# Shaping an antibody Fv against a GNAT family acetyltransferase

The starting design is an antibody Fv modelled against a GNAT family N-acetyltransferase from Bacillota. Every structure and outcome here is computed, and none rests on a measurement.

Target: MVTISFKADENRSIALDENIEIGECTYQVSDGIWVINHTFVEPEYGGQGIAKQLVDNIIWQAREANTKVSATCSYAINLFNKTDDYNDVLIDD

Starting design: VH: QVQLVQSGAEVKKPGASVKVSCKGSGYTSTEYYMHWVRQAPGQRLEWIGEIDSDGSDAKYNQKFKGRVTLTVDISASTAYMELSSLRSEDTAVYYCARQDSDDFNVIWGQGTLVTVSS VL: DVVMTQSPLSLPVTPGEPASISCRSSQSFVNKLALSSFNWYLQKPGQSPQLLIYGASNRASGVPDRFSGSGSGTDFTLKISRVEAEDVGVYYCMQMVKYPDTFGQGTKVEIK

Predicted complex (target, then binder):
């Protein structure tokens, strides 16, 4: 069973199968903004929506921390551009 | 290095369906989107749709009005585009293109010619 | 749909001279995330398209530095500082900001 955890000290969301890390989404803090810069899921775990869950966990944490989010990785950029679901936390232009 | 190898050319009659495959190799540990794009002879590139790497979310150009289905067979590392109710104006080269999540790179398949004639 | 309009559609060039291709979108995409989703492709004769520029201004791996991209809002430009014979083909701009993703009409660059 895959679970999603947040590692605040490491600026990342992780996906665990038992105790084995099989995916991550990382961010860098820049001027108080969380900039998602890397999304990765082991190929054997594809087909389960884990990459989106990793990003969504960071979004949930940003909402709780009352902070804004941006992205430099293409997965997150495409996800954020193609829907309004994240507009409450995405950094304004 | 990632390569995309597409299935061979097809000749179809109007009203038939075609299913083009796009097999990836060179294992990647990143997420990606698979795009499908076509080019009719002498025409511009035209986006058909995209599907994410786990096959759970597909988006389509409305121009095709439900005639297109995109799927992924994860275990075979193969994406598929099926176009139904073929018309002569569907004659084109069909490309798959893989957009990696991390490095913005886009790798294209070699293209698959689909000819629709009576 | 977002319409991408290229100019010129045909661009005969002399080797060694500069070339410039413009692309205008029907919608303005001013935020940095939207800008990251504008690409330029080259389709050489008989080949699949290849990525030249991503995010409006970033050269893809292996692309010579004679290629540069710029622009924001609705107006985007691809420049070739010195055209070489292997640069012939059709150049396309593409937006991936709003569904459906759309390409420009193409600009055919050829040696005159």

Numbering is sequential along each chain. Antibody residues are marked HC (heavy chain) or LC (light chain); unmarked residues are the target's.

The Fv gathers around the target helix running from Ser74 to Lys82. HC Tyr33 lies against Tyr75 and Asn78, HC Phe104 covers Ile77, and HC Glu50 and LC Asp101 form salt bridges with Lys82. On the flanks, CDR-H1 meets Val41, CDR-H2 rests on the Gly46 loop, and CDR-L1 reaches Phe80, Asn81 and Asp93.

## 1. HC Q99N/N105D with LC K32S

Problem: What is the net effect of these mutations on binding?

Solution: A predicted net gain, making this variant the incumbent. HC Asn99 hydrogen-bonds to Ser74, which glutamine only grazed. LC Ser32 bonds to Asp93 through both backbone and side chain, where lysine hardly reached it. HC position 105 still has no stable contact. The new bonds plausibly help, though no mutation is tested alone.

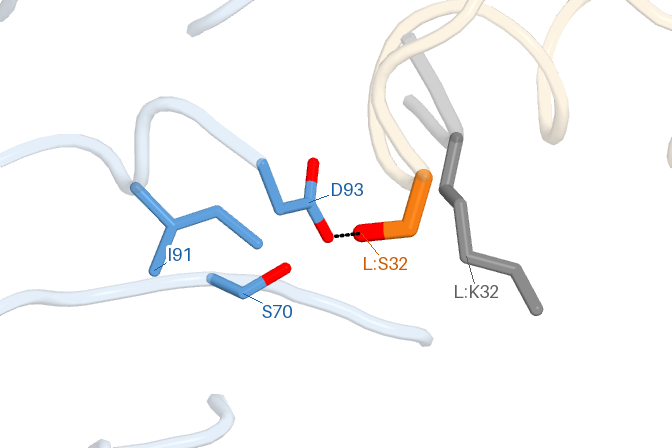
LC K32S, old side chain gray and new orange, with target Ser70, Ile91 and Asp93 in blue. These views use one predicted model apiece and draw its polar contacts as dashes; only those that persist from model to model count as bonds in the text.

## 2. HC S101I with LC S32E/V97L

Problem: What do these mutations do to binding?

Solution: They are predicted to impair it and are dropped. HC Ser101 bonded to Thr39 and Ser74, LC Ser32 bonded to Asp93, and LC Val97 brushed Asn81 and Lys82. The variant cannot be placed reliably, so a lost hydroxyl or repulsion between glutamate and Asp93 are only possible causes.

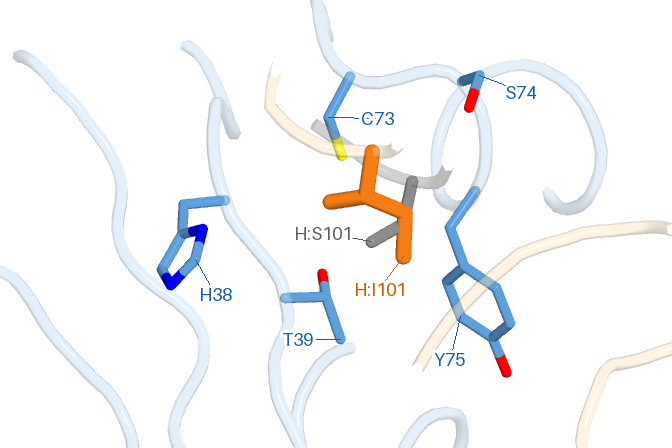
HC S101I with target Thr39, Ser74 and Tyr75.

## 3. LC A34T

Problem: Is LC A34T an upgrade?

Solution: More of a sidegrade in the prediction, so the incumbent stays. Alanine and threonine both merely skim Asn81, and the added hydroxyl finds no target partner.

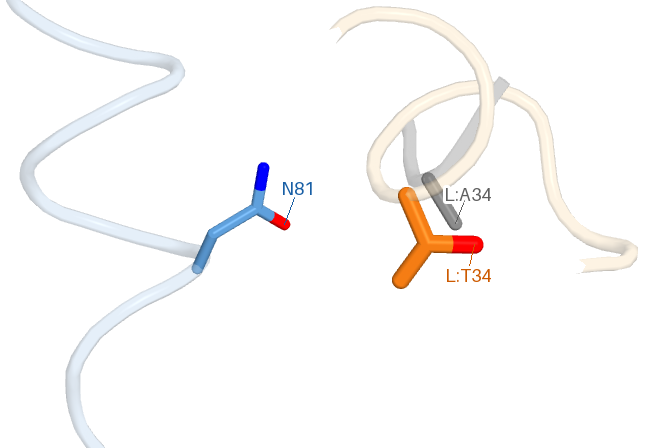
LC A34T with target Asn81.

## 4. HC E50Y with LC S36E

Problem: Does this variant bind better or less well than the incumbent?

Solution: It is predicted to bind far less well and is discarded. HC Glu50 bonded to Asn78 and paired with Lys82, while LC Ser36 lay against Ile77. No dependable pose emerges, but tyrosine cannot form that salt bridge, and glutamate probably suits hydrophobic Ile77 poorly.

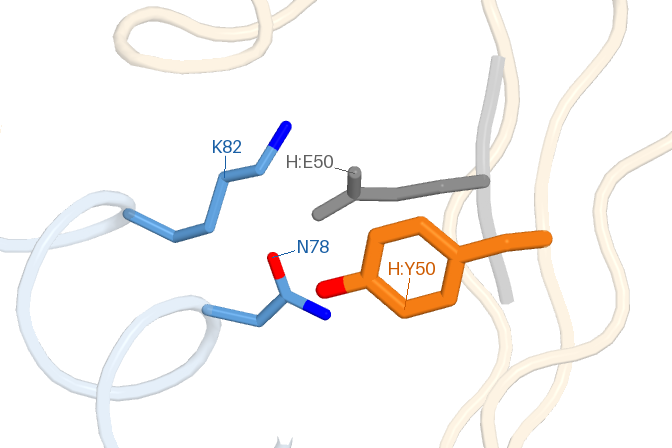
HC E50Y with target Asn78 and Lys82.

## 5. LC L33I

Problem: What is the net effect of LC L33I?

Solution: None is predicted, and leucine stays. Isoleucine gives up Ala71 but keeps the packing against Phe80 and Leu90 and the backbone bond to Asn81. This patch seems to accept either aliphatic shape.

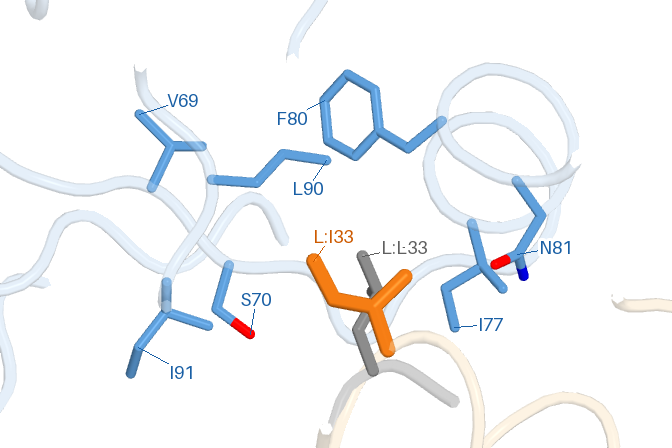
LC L33I with target Phe80, Asn81 and Leu90.

## 6. HC S29L

Problem: What does HC S29L do to binding?

Solution: It enhances predicted binding and is carried forward. Serine only brushed Thr39, whereas leucine rests against Phe40 and bonds through its backbone to His38. HC Thr30 and HC Glu31 gain bonds to the Thr39 backbone. Seating CDR-H1 along this strand apparently outweighs losing CDR-H3 bonds to Thr39 and Ser74 and the HC Thr30 contact with Pro43.

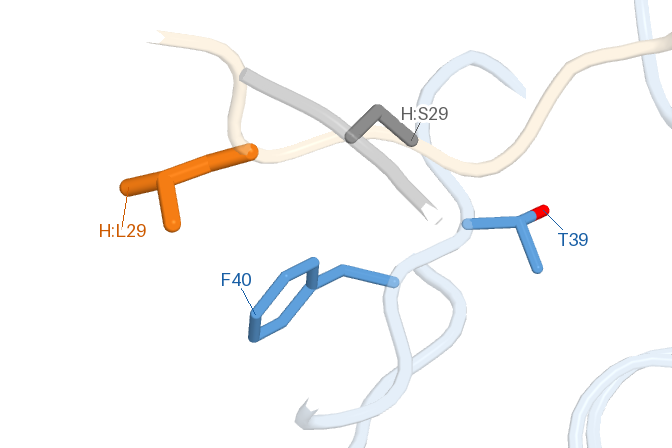
HC S29L with target Thr39 and Phe40.

## 7. HC Y33F/D102G with LC N31I

Problem: Is this combination an upgrade?

Solution: No, it is a large predicted downgrade and is rejected. HC Phe33 keeps tyrosine's packing partners, but HC Gly102 loses aspartate's bond and packing with His38. LC position 31 stays peripheral, while its neighbours lose bonds to Asp93 and Asn81. These losses may share the blame.

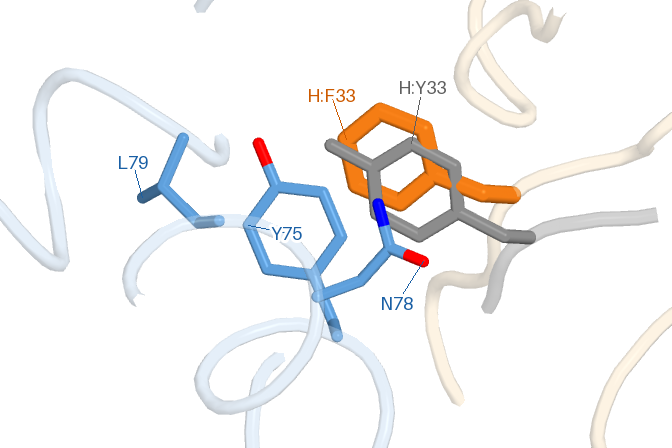
HC Y33F with target Tyr75, Asn78 and Leu79.

## 8. HC Y33I with LC L33Q

Problem: Does this variant bind better or less well than the incumbent?

Solution: Far less well, by prediction, so neither mutation is kept. HC Ile33 still meets Tyr75 and Asn78, but without an aromatic ring. LC Gln33 trades packing against Ala71, Phe80 and Leu90 for a bond to the Ala71 backbone, probably a poor exchange on a nonpolar patch.

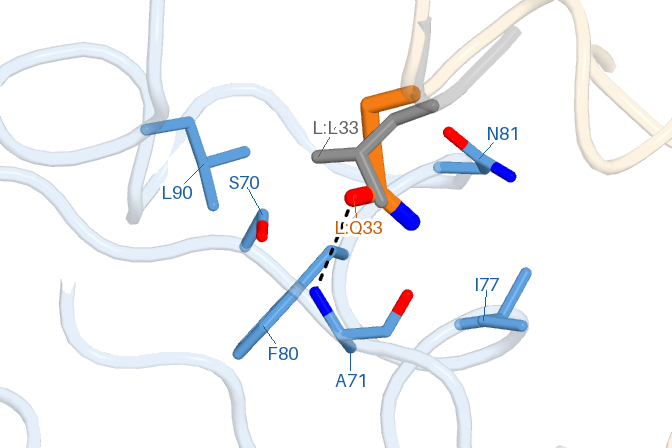
LC L33Q with target Ala71, Phe80 and Leu90.

## 9. HC E50M

Problem: What is the net effect of HC E50M?

Solution: A predicted net loss, so glutamate stays. Methionine touches Asn78 and Lys82 but replaces neither the hydrogen bond nor the salt bridge. A new bond from HC His35 to Asn78 appears insufficient, and backbone bonds to His38 and Asn81 also disappear. The negative charge probably matters here.

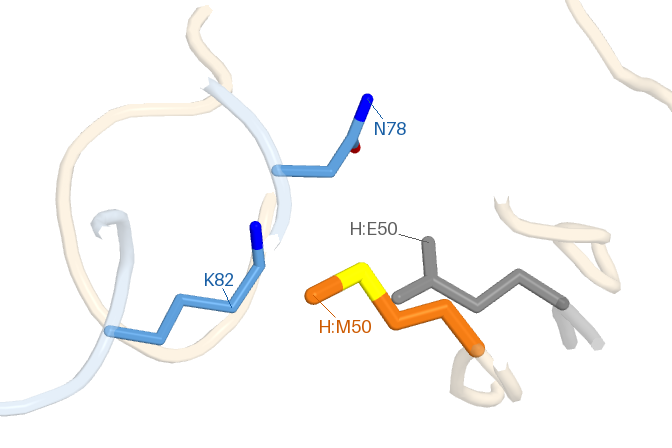
HC E50M with target Asn78 and Lys82.

## 10. LC N31H/S32D

Problem: What does LC N31H/S32D do to binding?

Solution: It impairs modelled binding and is set aside. LC His31 leans on Asp92, where asparagine only grazed Asp93, but LC Asp32 loses serine's bonds to Asp93. The target's acidic tail may repel another carboxylate.

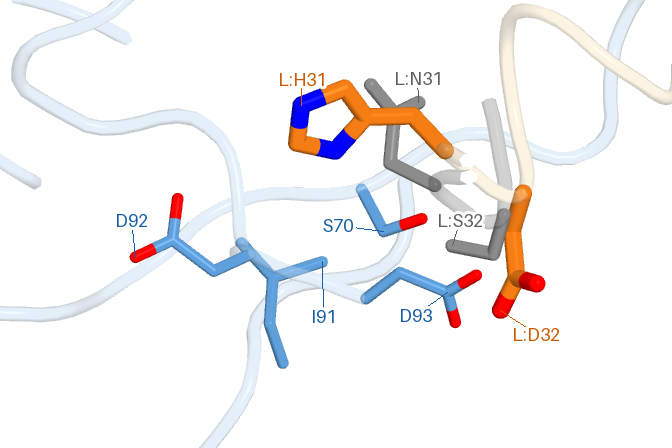
LC N31H/S32D with target Ile91, Asp92 and Asp93.

## 11. LC N31G/S36A

Problem: Is LC N31G/S36A an upgrade?

Solution: Yes, a predicted upgrade and the new incumbent. LC Ala36 settles against Ile77, which serine scarcely met, while LC Gly31 remains as marginal to Asp93 as asparagine was. A methyl group plausibly suits Ile77, though glycine's flexibility could also contribute.

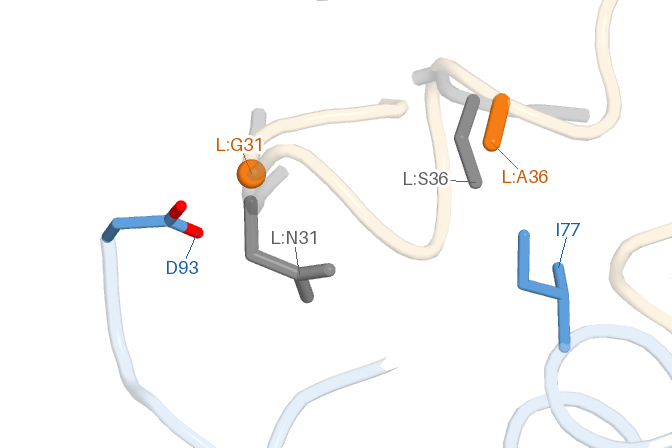
LC N31G/S36A with target Ile77 and Asp93.

## 12. LC L33F

Problem: Does the LC L33F variant bind better or less well than the incumbent?

Solution: Less well in the prediction, so leucine remains. Phenylalanine keeps Ala71 and Leu90 and adds Ser70, Ile77, Phe80 and Asp92. However, LC Ser32 shifts its bonds from Asp93 to Asp92, and LC Val97 leaves Asn81. The ring's bulk may disturb the surrounding fit despite its wider reach.

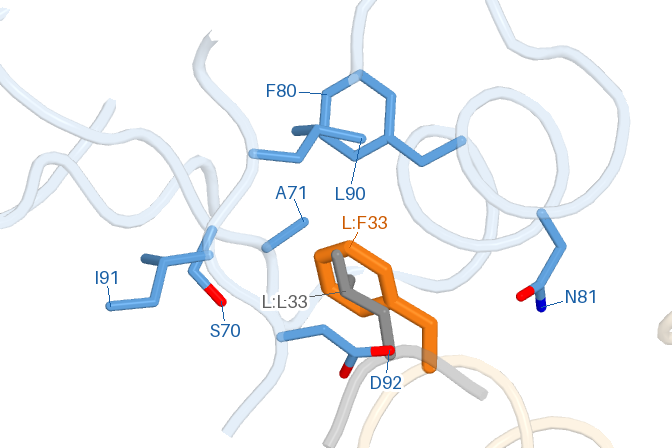
LC L33F with target Ala71, Phe80, Leu90 and Asp92.

## 13. HC F104K with LC M96L

Problem: What is the net effect of this pair?

Solution: A predicted net gain, and both join the incumbent. HC Lys104 gives up phenylalanine's packing against Thr72 and Ile77 without finding a lasting partner. LC Leu96, like methionine, only skims Asn78 and Lys82. The contacts do not explain the gain.

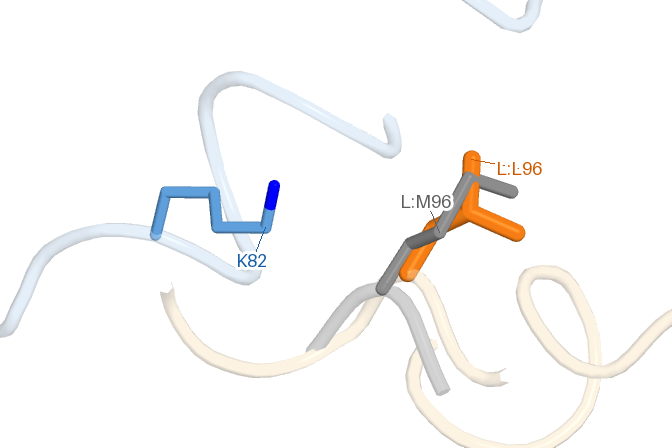
LC M96L with target Lys82.

## 14. HC N99R with LC L96R

Problem: What do these arginines do to binding?

Solution: They are expected to impair it severely and are rejected. HC Arg99 sits against Ser74 as asparagine did. LC Arg96 replaces a glancing neutral contact with a positive charge near Lys82, making repulsion a likely contributor.

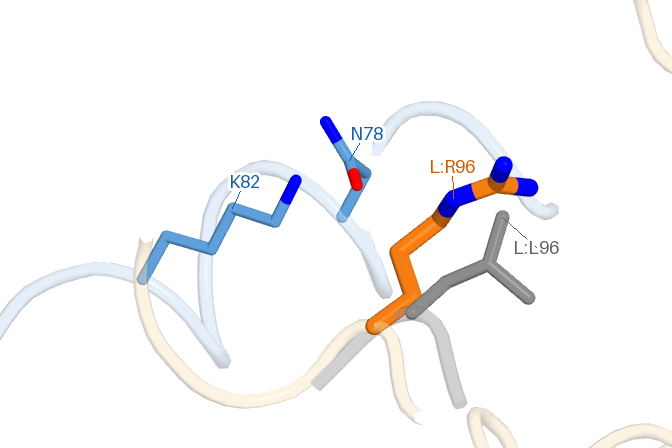
LC L96R with target Asn78 and Lys82.

## 15. HC D52G/D103I with LC S37R

Problem: Is this combination an upgrade?

Solution: No, a steep predicted downgrade, and the incumbent stands. HC Ile103 touches Ser74 and Ile77 but loses aspartate's hydrogen bonds to Ser74. HC Gly52 loses a faint Tyr75 contact. LC Arg37 still bonds to Asn81 and adds the Phe80 backbone, yet CDR-L1 loses backbone bonds to Asp93 and Asn81. Lost polar anchoring and crowding may both count.

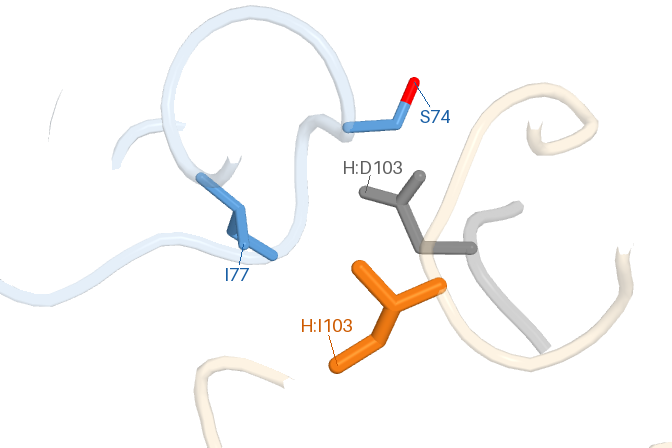
HC D103I with target Ser74 and Ile77, the old binder superimposed on the new pose.

## 16. HC E31V with LC S32K/A36M

Problem: Does this variant bind better or less well than the incumbent?

Solution: It is computed to bind less well and is dropped. HC Val31 keeps glutamate's packing but loses its bonds to the Thr39 and Val41 backbones, and neighbouring bonds to that strand go too. LC Lys32 exchanges the Asp93 bonds for packing along Leu90 to Asp92, while LC Met36 still meets Ile77. Packing seems an inadequate substitute for these bonds.

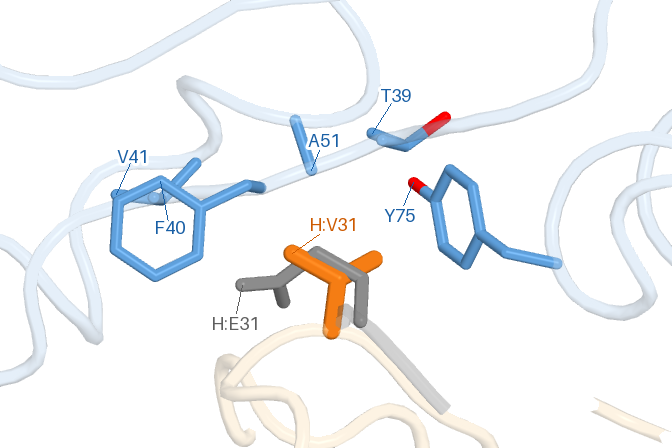
HC E31V with target Thr39, Phe40, Val41, Ala51 and Tyr75.

## 17. HC Y33R with LC S37D

Problem: What is the net effect of these mutations?

Solution: A large predicted net loss, leaving the incumbent unchanged. HC Arg33 keeps tyrosine's partners and bonds to Asn78, but HC Glu50 loses its own Asn78 bond, and CDR-H1 loses bonds to His38 and Thr39. LC Asp37 bonds to Asn81 as serine did. Arginine may upset the polar network around Asn78.

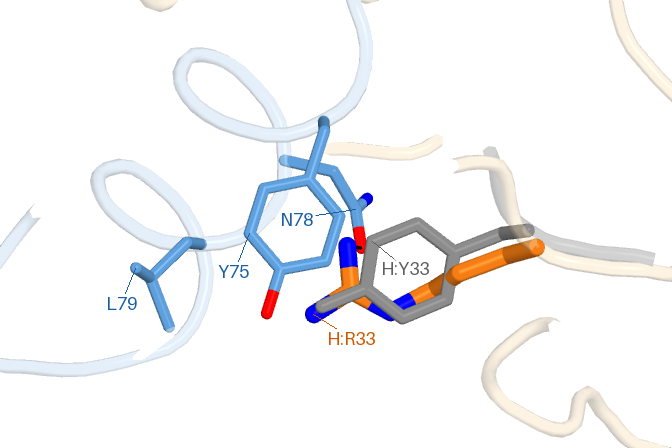
HC Y33R with target Tyr75, Asn78 and Leu79.

## The final design and what the target wants

The best design is variant 13, carrying HC S29L/Q99N/F104K/N105D and LC N31G/K32S/S36A/M96L. It is predicted to bind far better than the start, with a confidently modelled interface.

Final design: VH: QVQLVQSGAEVKKPGASVKVSCKGSGYTLTEYYMHWVRQAPGQRLEWIGEIDSDGSDAKYNQKFKGRVTLTVDISASTAYMELSSLRSEDTAVYYCARNDSDDKDVIWGQGTLVTVSS VL: DVVMTQSPLSLPVTPGEPASISCRSSQSFVGSLALASFNWYLQKPGQSPQLLIYGASNRASGVPDRFSGSGSGTDFTLKISRVEAEDVGVYYCMQLVKYPDTFGQGTKVEIK

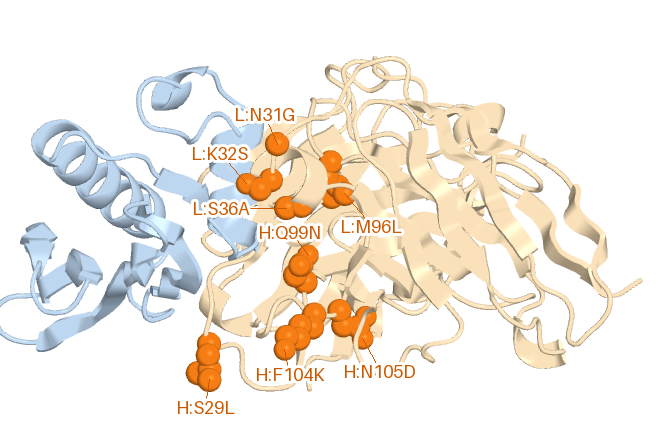
The final complex, target pale blue and binder pale orange, with side chains that differ from the start as orange spheres.

Along the target helix, the predictions favor an acid at HC position 50, which shares Lys82 with LC Asp101. They also favor designs with aromatic HC Tyr33 against Tyr75, HC Asp103 bonding to Ser74, small LC Ala36 on Ile77 and LC Ser37 bonding to Asn81, although these positions change only in combinations.

On the flanks, they favor hydrophobic HC Leu29, with HC Thr30 and HC Glu31 bonding along the Thr39 strand. Opposite, they favor leucine or isoleucine at LC position 33 for Phe80 and Leu90, and small, polar LC Ser32 for Asp93.

The predictions argue against positive charge beside Lys82, acids facing the acidic tail, a bulky ring at LC position 33, and trading established hydrogen bonds for packing alone.